Student: The target is the TATA-binding protein interacting (TIP20) domain-containing protein from Arachis hypogaea.

Target sequence: MASTNETENLGESDTVKKLKHVESKLLRCNVPVDELLELLDDLMGLICNGLTVNQLPSEPIQEALVPSMKALISDELLRHTDEDVKISVTSCIAEITRITAPDTPYNNEQMKIEVSKMHSESGDVGTLNGALEELRR

Starting minibinder: SPERVAAIRRAISALEGAVAEAERLVDGVKADPDPSKETVFATRREISKNMAAGAEIDSAINEAARQGSDVAEEKRRILRVWRRLRQADLRVLN

A model of the two together, with the target as the first chain:
Amino acid sequence: MASTNETENLGESDTVKKLKHVESKLLRCNVPVDELLELLDDLMGLICNGLTVNQLPSEPIQEALVPSMKALISDELLRHTDEDVKISVTSCIAEITRITAPDTPYNNEQMKIEVSKMHSESGDVGTLNGALEELRR
Amino acid sequence: SPERVAAIRRAISALEGAVAEAERLVDGVKADPDPSKETVFATRREISKNMAAGAEIDSAINEAARQGSDVAEEKRRILRVWRRLRQADLRVLN
């Protein structure tokens, strides 16, 4: 009750309200894996909802994403051991990076860490992995 | 540098191919009236891998732009890839 962020609510967007709801649940401690996966899927859907190639999120939506951006790199989510949670977190971080460019809240080293979580230690044989290794050099 | 832009172009081309493959996986899931959870999850995992790769390539594009390279076409290509990936993910979630 002590503070209300009325600017976020002035967007009138159903998306902003749904983002705030999902985010309030993401900020809890010890969220069970199944619920966490559902929340991350909901978040991803809200981030991607209705966007076209040239459409960027409105300022109210960008502001509503700030708690999600911080939660996704929290120790609990960043160090989560469940493989499916890792996949969902990485996907959300990648999409947030794209839609917030060039003002992304994540640095290149954090992005390299997220990508490495998906690749395992082996030298991959795919054409994409080879091209990424060339790019990293 | 021209070598850096060439590496970016090769990575974009490779990603475009990987996305086409992921789209075929999604087509298979959507054609199945009762797909297994394992198949859906494996398909989502491939989409997520491609999103992570796209983010790395996008970062390289932005760095090349800061260094003065002309990467306008590369930015357009990566944006089309992001649209394809978002739509693939939405399709598999429905």

Tutor: Every structure and outcome here reflects a computed view of the interface, not a laboratory measurement.

Student: The first round puts isoleucine in place of Trp82 and lysine in place of Arg86, on binder helix 3. The start has no reliable pose to show their contacts. What is the predicted effect on binding?

Tutor: None. The variant's placement is also uncertain, so the start remains the current lead.

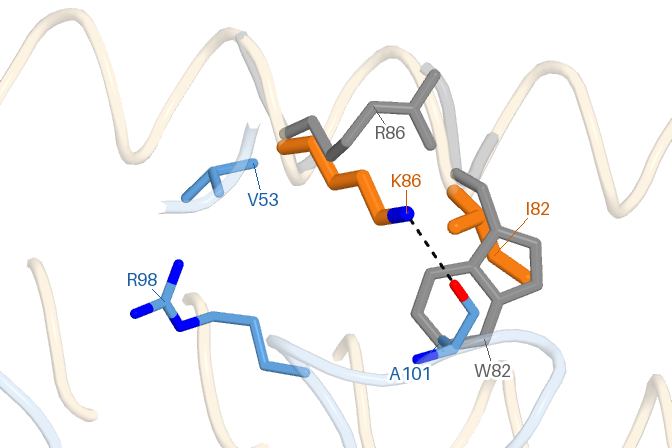
Isoleucine for Trp82 and lysine for Arg86, with the old binder overlaid on the new pose, old side chains gray, new ones orange, and target Val53, Arg98 and Ala101 blue. Throughout, dashed lines are the polar contacts of just the one model drawn; some don't hold up in repeat predictions, and the text doesn't count them.

Student: Should I expect methionine in place of Arg86, alone, to leave binding intact or change it?

Tutor: Change it for the worse, by prediction. Neither design has a dependable pose, so contacts cannot say why. Arg86 stays.

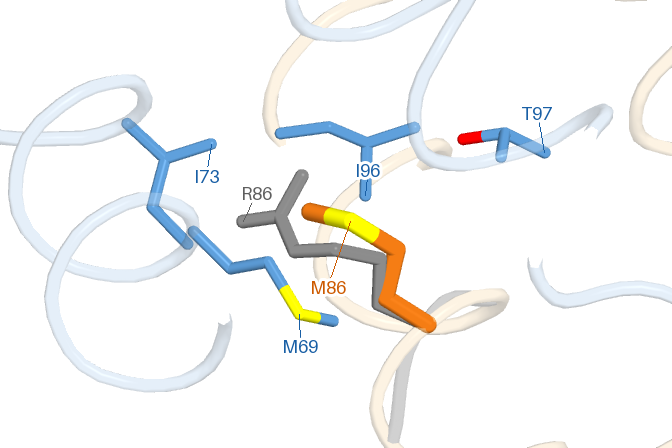
Methionine for Arg86, with the old binder overlaid on the new pose, beside target Met69, Ile73, Ile96 and Thr97.

Student: Does phenylalanine in place of Asp89, another helix 3 residue with unknown contacts, improve predicted binding?

Tutor: Yes, an improvement. Phe89 rests against target Met44. An aromatic ring probably suits that nonpolar side chain better than a carboxylate, which is costly to withdraw from water. This becomes the current lead.

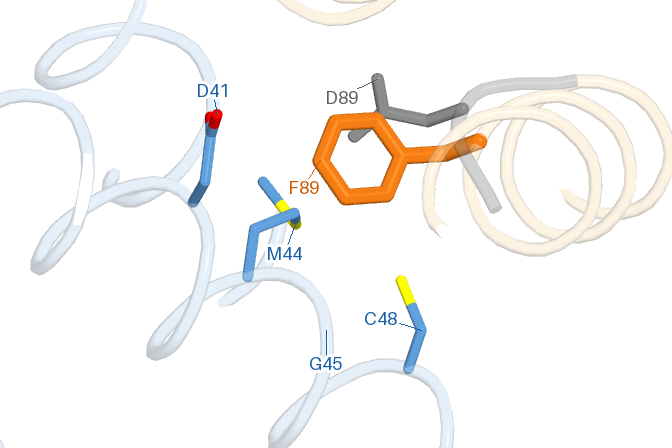
Phenylalanine for Asp89, with target Asp41, Met44, Gly45 and Cys48.

Student: Next is lysine in place of Ser48 on helix 2, where serine only grazes target Ile87, Ser91 and Met118. Briefly, what is the predicted consequence?

Tutor: A large improvement. Lys48 forms a salt bridge with target Asp41, hydrogen-bonds to Ser88 and lies against Ser88 and Ser91. Its length and positive charge likely let it engage an acid beyond serine's reach. Elsewhere, binder Arg86 trades target Leu51 and Glu95 for Val53, and binder Leu90 meets target Gly45. Lys48 joins Phe89 in the current lead.

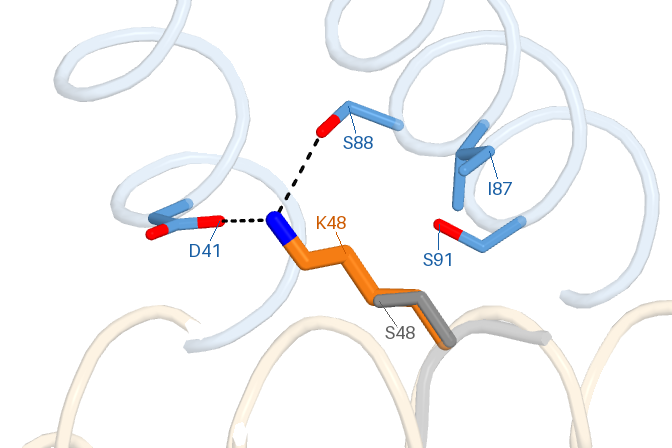
Lysine for Ser48, with target Asp41, Ile87, Ser88 and Ser91.

Student: Ala14 on helix 1 touches target Thr127 and Leu128. Would tryptophan in its place alter predicted binding?

Tutor: It leaves it about intact. Trp14 adds target Gly126 and Ala131, but helix 3 loses contacts with target Gly45 and Val53, perhaps cancelling the gain. Ala14 stays.

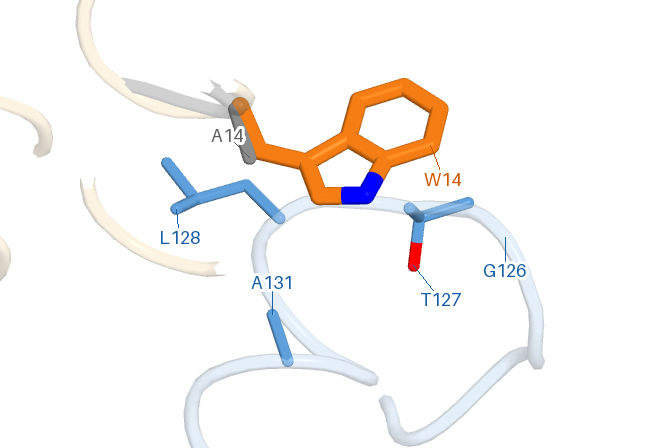
Tryptophan for Ala14, with target Gly126, Thr127, Leu128 and Ala131.

Student: Is tyrosine in place of Asn50, which brushes target Leu128 from helix 2, an improvement?

Tutor: No, predicted binding is neither better nor worse. The ring settles against target Leu128 while binder Ala53 loses that contact, which suggests an exchange with no net benefit. Asn50 stays.

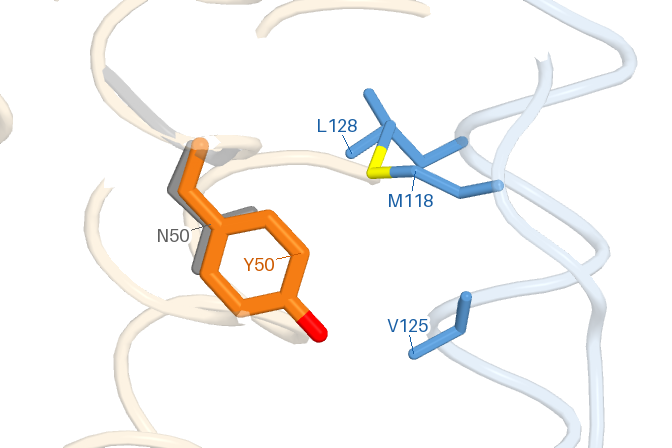
Tyrosine for Asn50, with target Met118, Val125 and Leu128.

Student: Now take phenylalanine in place of Trp82 with glutamate in place of Phe89. Trp82 hydrogen-bonds to target Glu95 and leans on it and Arg98, while Phe89 covers target Asp41, Met44 and Gly45. What is the short verdict?

Tutor: A large predicted decline. Phe82 keeps only target Arg98, and Glu89 touches target Met44 and Cys48. A negative charge on a nonpolar patch near target Asp41 is plausibly unfavorable, though the lost hydrogen bond may also matter. Neither substitution is kept.

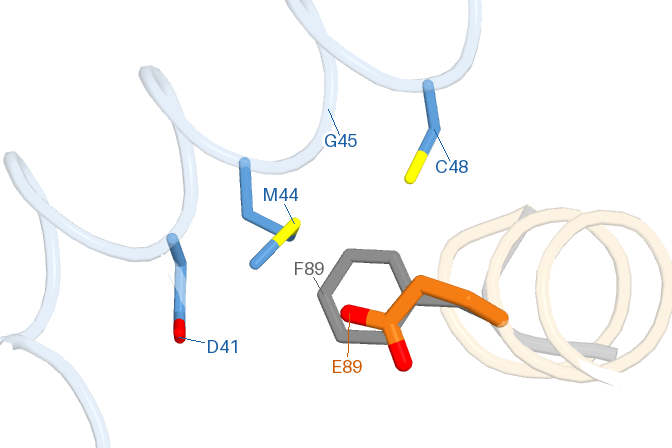
Glutamate for Phe89, with target Asp41, Met44, Gly45 and Cys48.

Student: Should I expect binding to change with asparagine in place of both Phe89 and Phe41, the latter touching target Asp84 from helix 2?

Tutor: Yes, for the worse in the prediction. Asn41 has no stable partner, and Asn89 touches only target Cys48. Losing the ring at 89 is a likely cause, but this pair does not isolate it. Both phenylalanines stay.

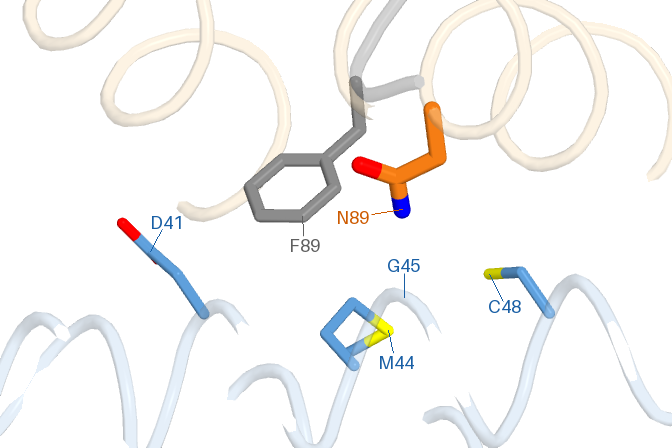
Asparagine for Phe89, with target Asp41, Met44, Gly45 and Cys48.

Student: Arg4 on helix 1 lies against target Leu135 and hydrogen-bonds to its backbone. Does serine in its place improve binding?

Tutor: No, it is predicted to be about equal. Ser4 makes no lasting contact, so that hydrogen bond seems to contribute little. The current lead keeps Arg4.

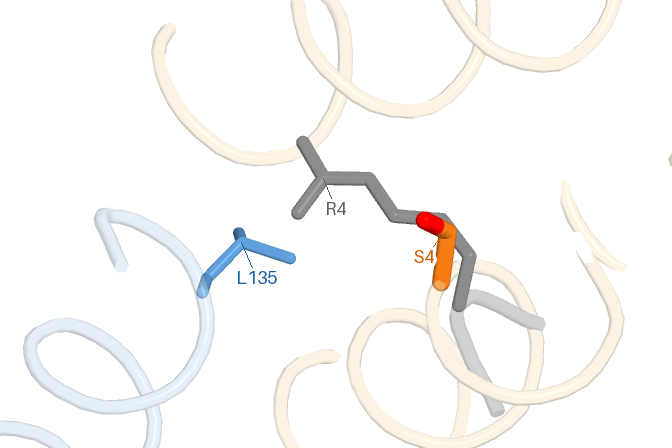
Serine for Arg4, with target Leu135.

Student: What is the computed effect of asparagine in place of Arg44, a helix 2 residue salt-bridged to target Asp41?

Tutor: None. Asn44 hardly reaches that aspartate. Binder Lys48 also pairs with it, which may make the arginine's bridge dispensable. The substitution is not carried forward.

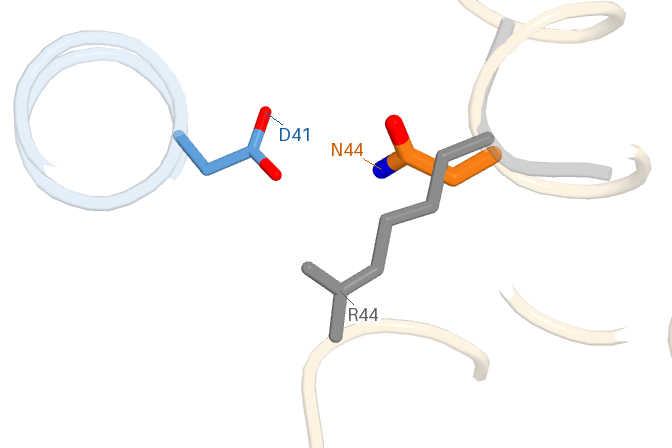
Asparagine for Arg44, with target Asp41.

Student: Consider arginine in place of Phe41 and asparagine in place of Leu79. Phe41 touches target Asp84, while Leu79 on helix 3 has no consistent partner. Is predicted binding intact or changed?

Tutor: Intact. Arg41 forms a salt bridge with target Asp34, and Asn79 hydrogen-bonds to target Arg98. Such polar pairs may only repay the cost of shedding water. Neither is kept.

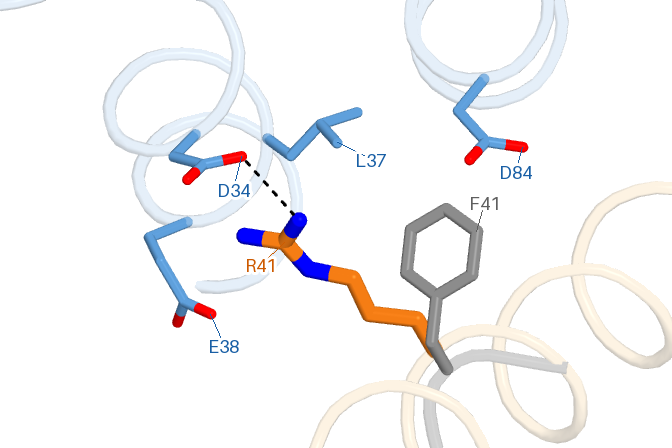
Arginine for Phe41, with target Asp34, Leu37, Glu38 and Asp84.

Student: Does phenylalanine in place of Leu93, a binder loop residue touching target Asp41, represent an improvement?

Tutor: No, modelled binding is much the same. Phe93 meets target Asp42 and Gly45, while binder Leu90 loses that glycine, so the ring seems just to redistribute contact. Leu93 stays.

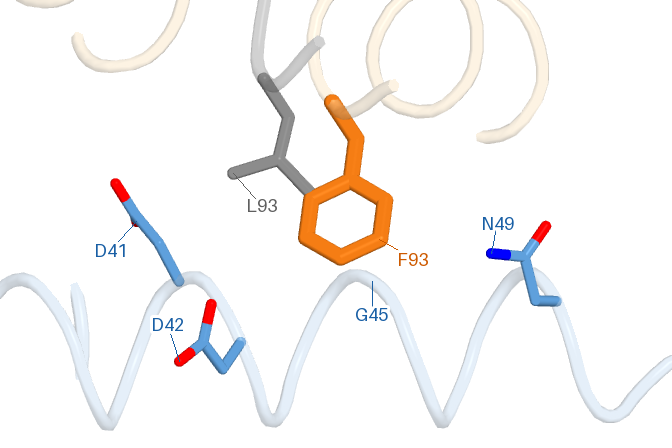
Phenylalanine for Leu93, with target Asp41, Asp42, Gly45 and Asn49.

Student: What is the predicted consequence of isoleucine in place of Ala14, beside target Thr127 and Leu128?

Tutor: None to speak of. Ile14 touches the same residues. As with tryptophan, extra bulk here appears tolerated but unrewarded, and Ala14 remains.

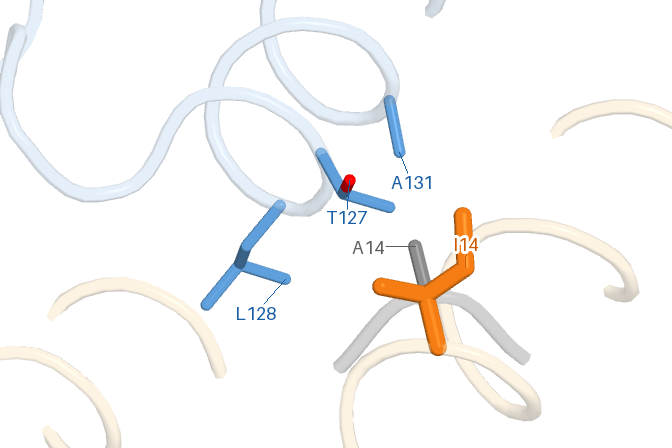
Isoleucine for Ala14, with target Thr127, Leu128 and Ala131.

Student: Ala52 on helix 2 only skims target Thr90 and Ala94. Should threonine in its place change binding?

Tutor: Expect it to stay intact. Thr52 fits against target Thr90 and Met118, but binder Ala53 and Arg86 lose target Leu128 and Val53 respectively, possibly offsetting that. The current lead is unchanged.

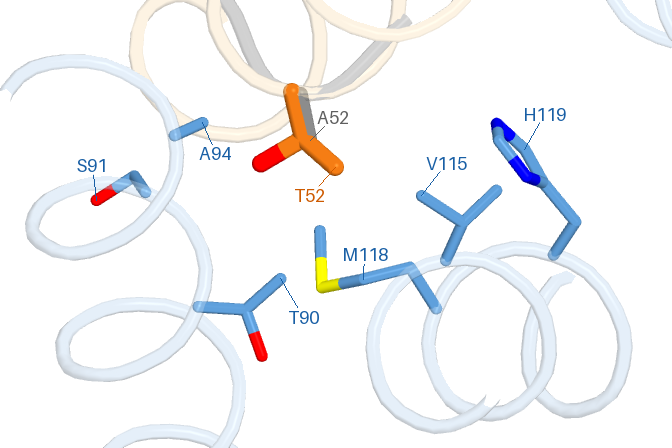
Threonine for Ala52, with target Thr90, Ser91, Ala94 and Met118.

Student: Is arginine in place of Phe41, the neighbor of target Asp84, an improvement on its own?

Tutor: No, neither better nor worse as predicted, so Phe41 stays. Arg41 again pairs with target Asp34. The ring at 41 thus looks replaceable, which hints that position 89 drives the decline with the two asparagines.

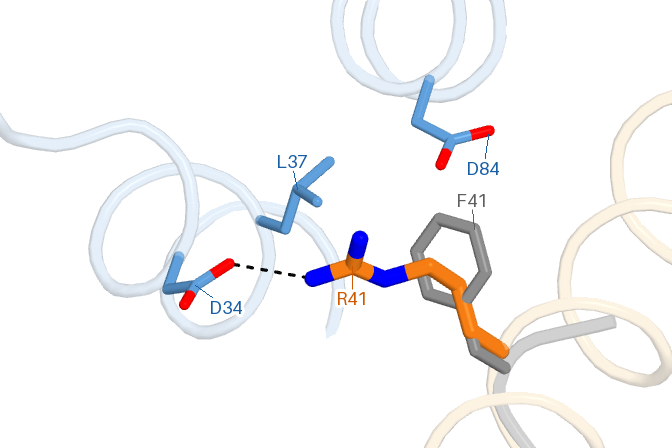
Arginine for Phe41, with target Asp34, Leu37 and Asp84.

Student: This round has isoleucine in place of Ala52 and valine in place of Trp82. The alanine lightly touches target Thr90 and Ala94, and the tryptophan engages target Glu95 and Arg98. A verdict on the predicted effect?

Tutor: Improvement. Ile52 sits against target Thr90 and Ser91, and Val82 against target Val53 and Arg98. Binder Asp58 gains a salt bridge with target Arg98 and binder Leu79 reaches target Asn54, while binder Phe41 leaves target Asp84. Isoleucine may fill spare room while the smaller valine lets its neighbors settle, but neither can be credited alone. Both enter the current lead.

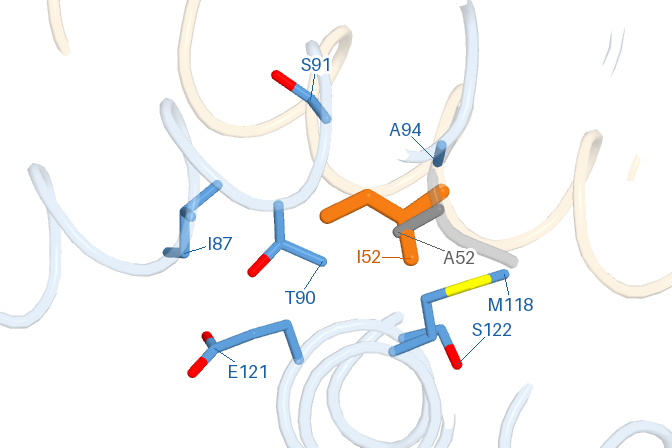
Isoleucine for Ala52, with target Ile87, Thr90, Ser91, Ala94 and Met118.

Student: Would histidine in place of Arg83, which touches target Val53 from helix 3, leave predicted binding intact?

Tutor: Yes, intact. His83 keeps that contact, so it apparently does not require arginine. Nearby contacts shift, with binder Val82 losing target Val53. Arg83 stays.

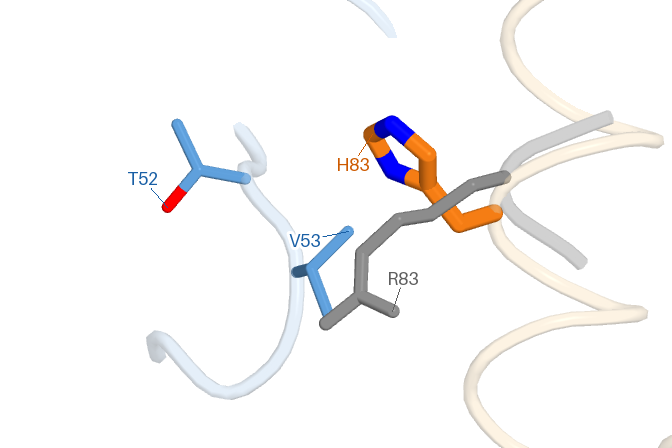
Histidine for Arg83, with target Thr52 and Val53.

Student: Ala53 on helix 2 rests on target Leu128 and Leu132. Does glutamine in its place improve binding?

Tutor: No, the prediction is about level. Gln53 meets the same leucines, and its added length finds no new partner. It is not kept.

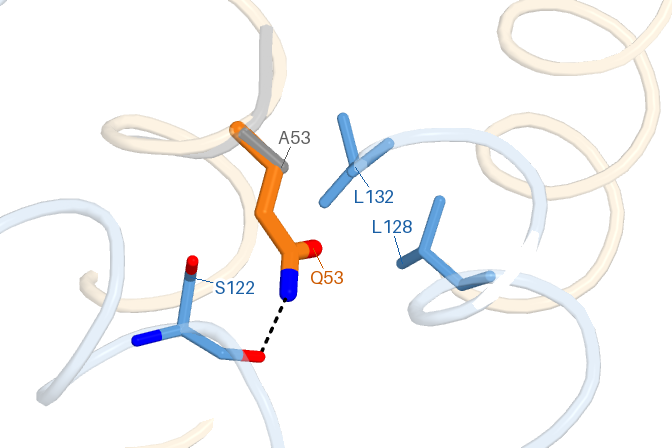
Glutamine for Ala53, with target Ser122, Leu128 and Leu132.

Student: And the predicted effect of leucine in place of Ala53, against those same target leucines?

Tutor: None. Leu53 touches both, and binder Phe41 picks up target Leu37 and Asp84 without evident benefit. Alanine seems sufficient here and stays.

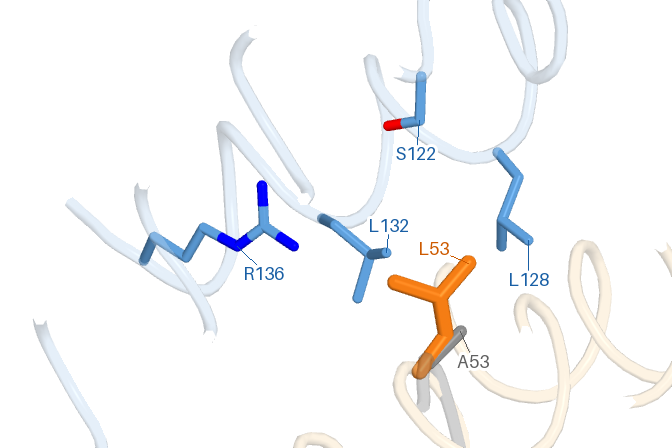
Leucine for Ala53, with target Ser122, Leu128, Leu132 and Arg136.

Student: Which design is best overall?

Tutor: The one carrying Lys48, Ile52, Val82 and Phe89. It has a confidently modelled interface and is predicted to bind far better than the start.

Its sequence: SPERVAAIRRAISALEGAVAEAERLVDGVKADPDPSKETVFATRREIKKNMIAGAEIDSAINEAARQGSDVAEEKRRILRVVRRLRQAFLRVLN

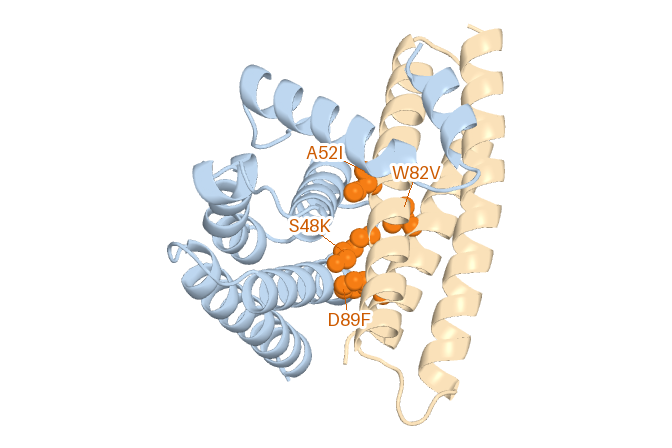
The whole final complex, with the target pale blue, the binder pale orange and side chains that differ from the start as orange spheres.

Student: What does this target want from a binder?

Tutor: The predictions most clearly favor a long, positive side chain at binder position 48, reaching target Asp41 and Ser88, and an aromatic ring at 89, over target Met44 and Gly45. As a pair, they also favor branched nonpolar residues at 52 and 82: isoleucine against target Thr90 and Ser91, and valine against target Val53 and Arg98.

They argue against an acidic or small polar residue at 89, although glutamate and asparagine appear only alongside other substitutions. Methionine at 86 is also disfavored, on evidence from the uncertainly placed start. In the best design, Arg86 pairs with target Glu95 and hydrogen-bonds to the backbone of target Leu51 and Thr52, which supports keeping it. Extra bulk at binder positions 14, 50, 53 and 93 brings no predicted gain, nor does a new salt bridge from 41, so judge each added contact together with what the rest of the interface gives up.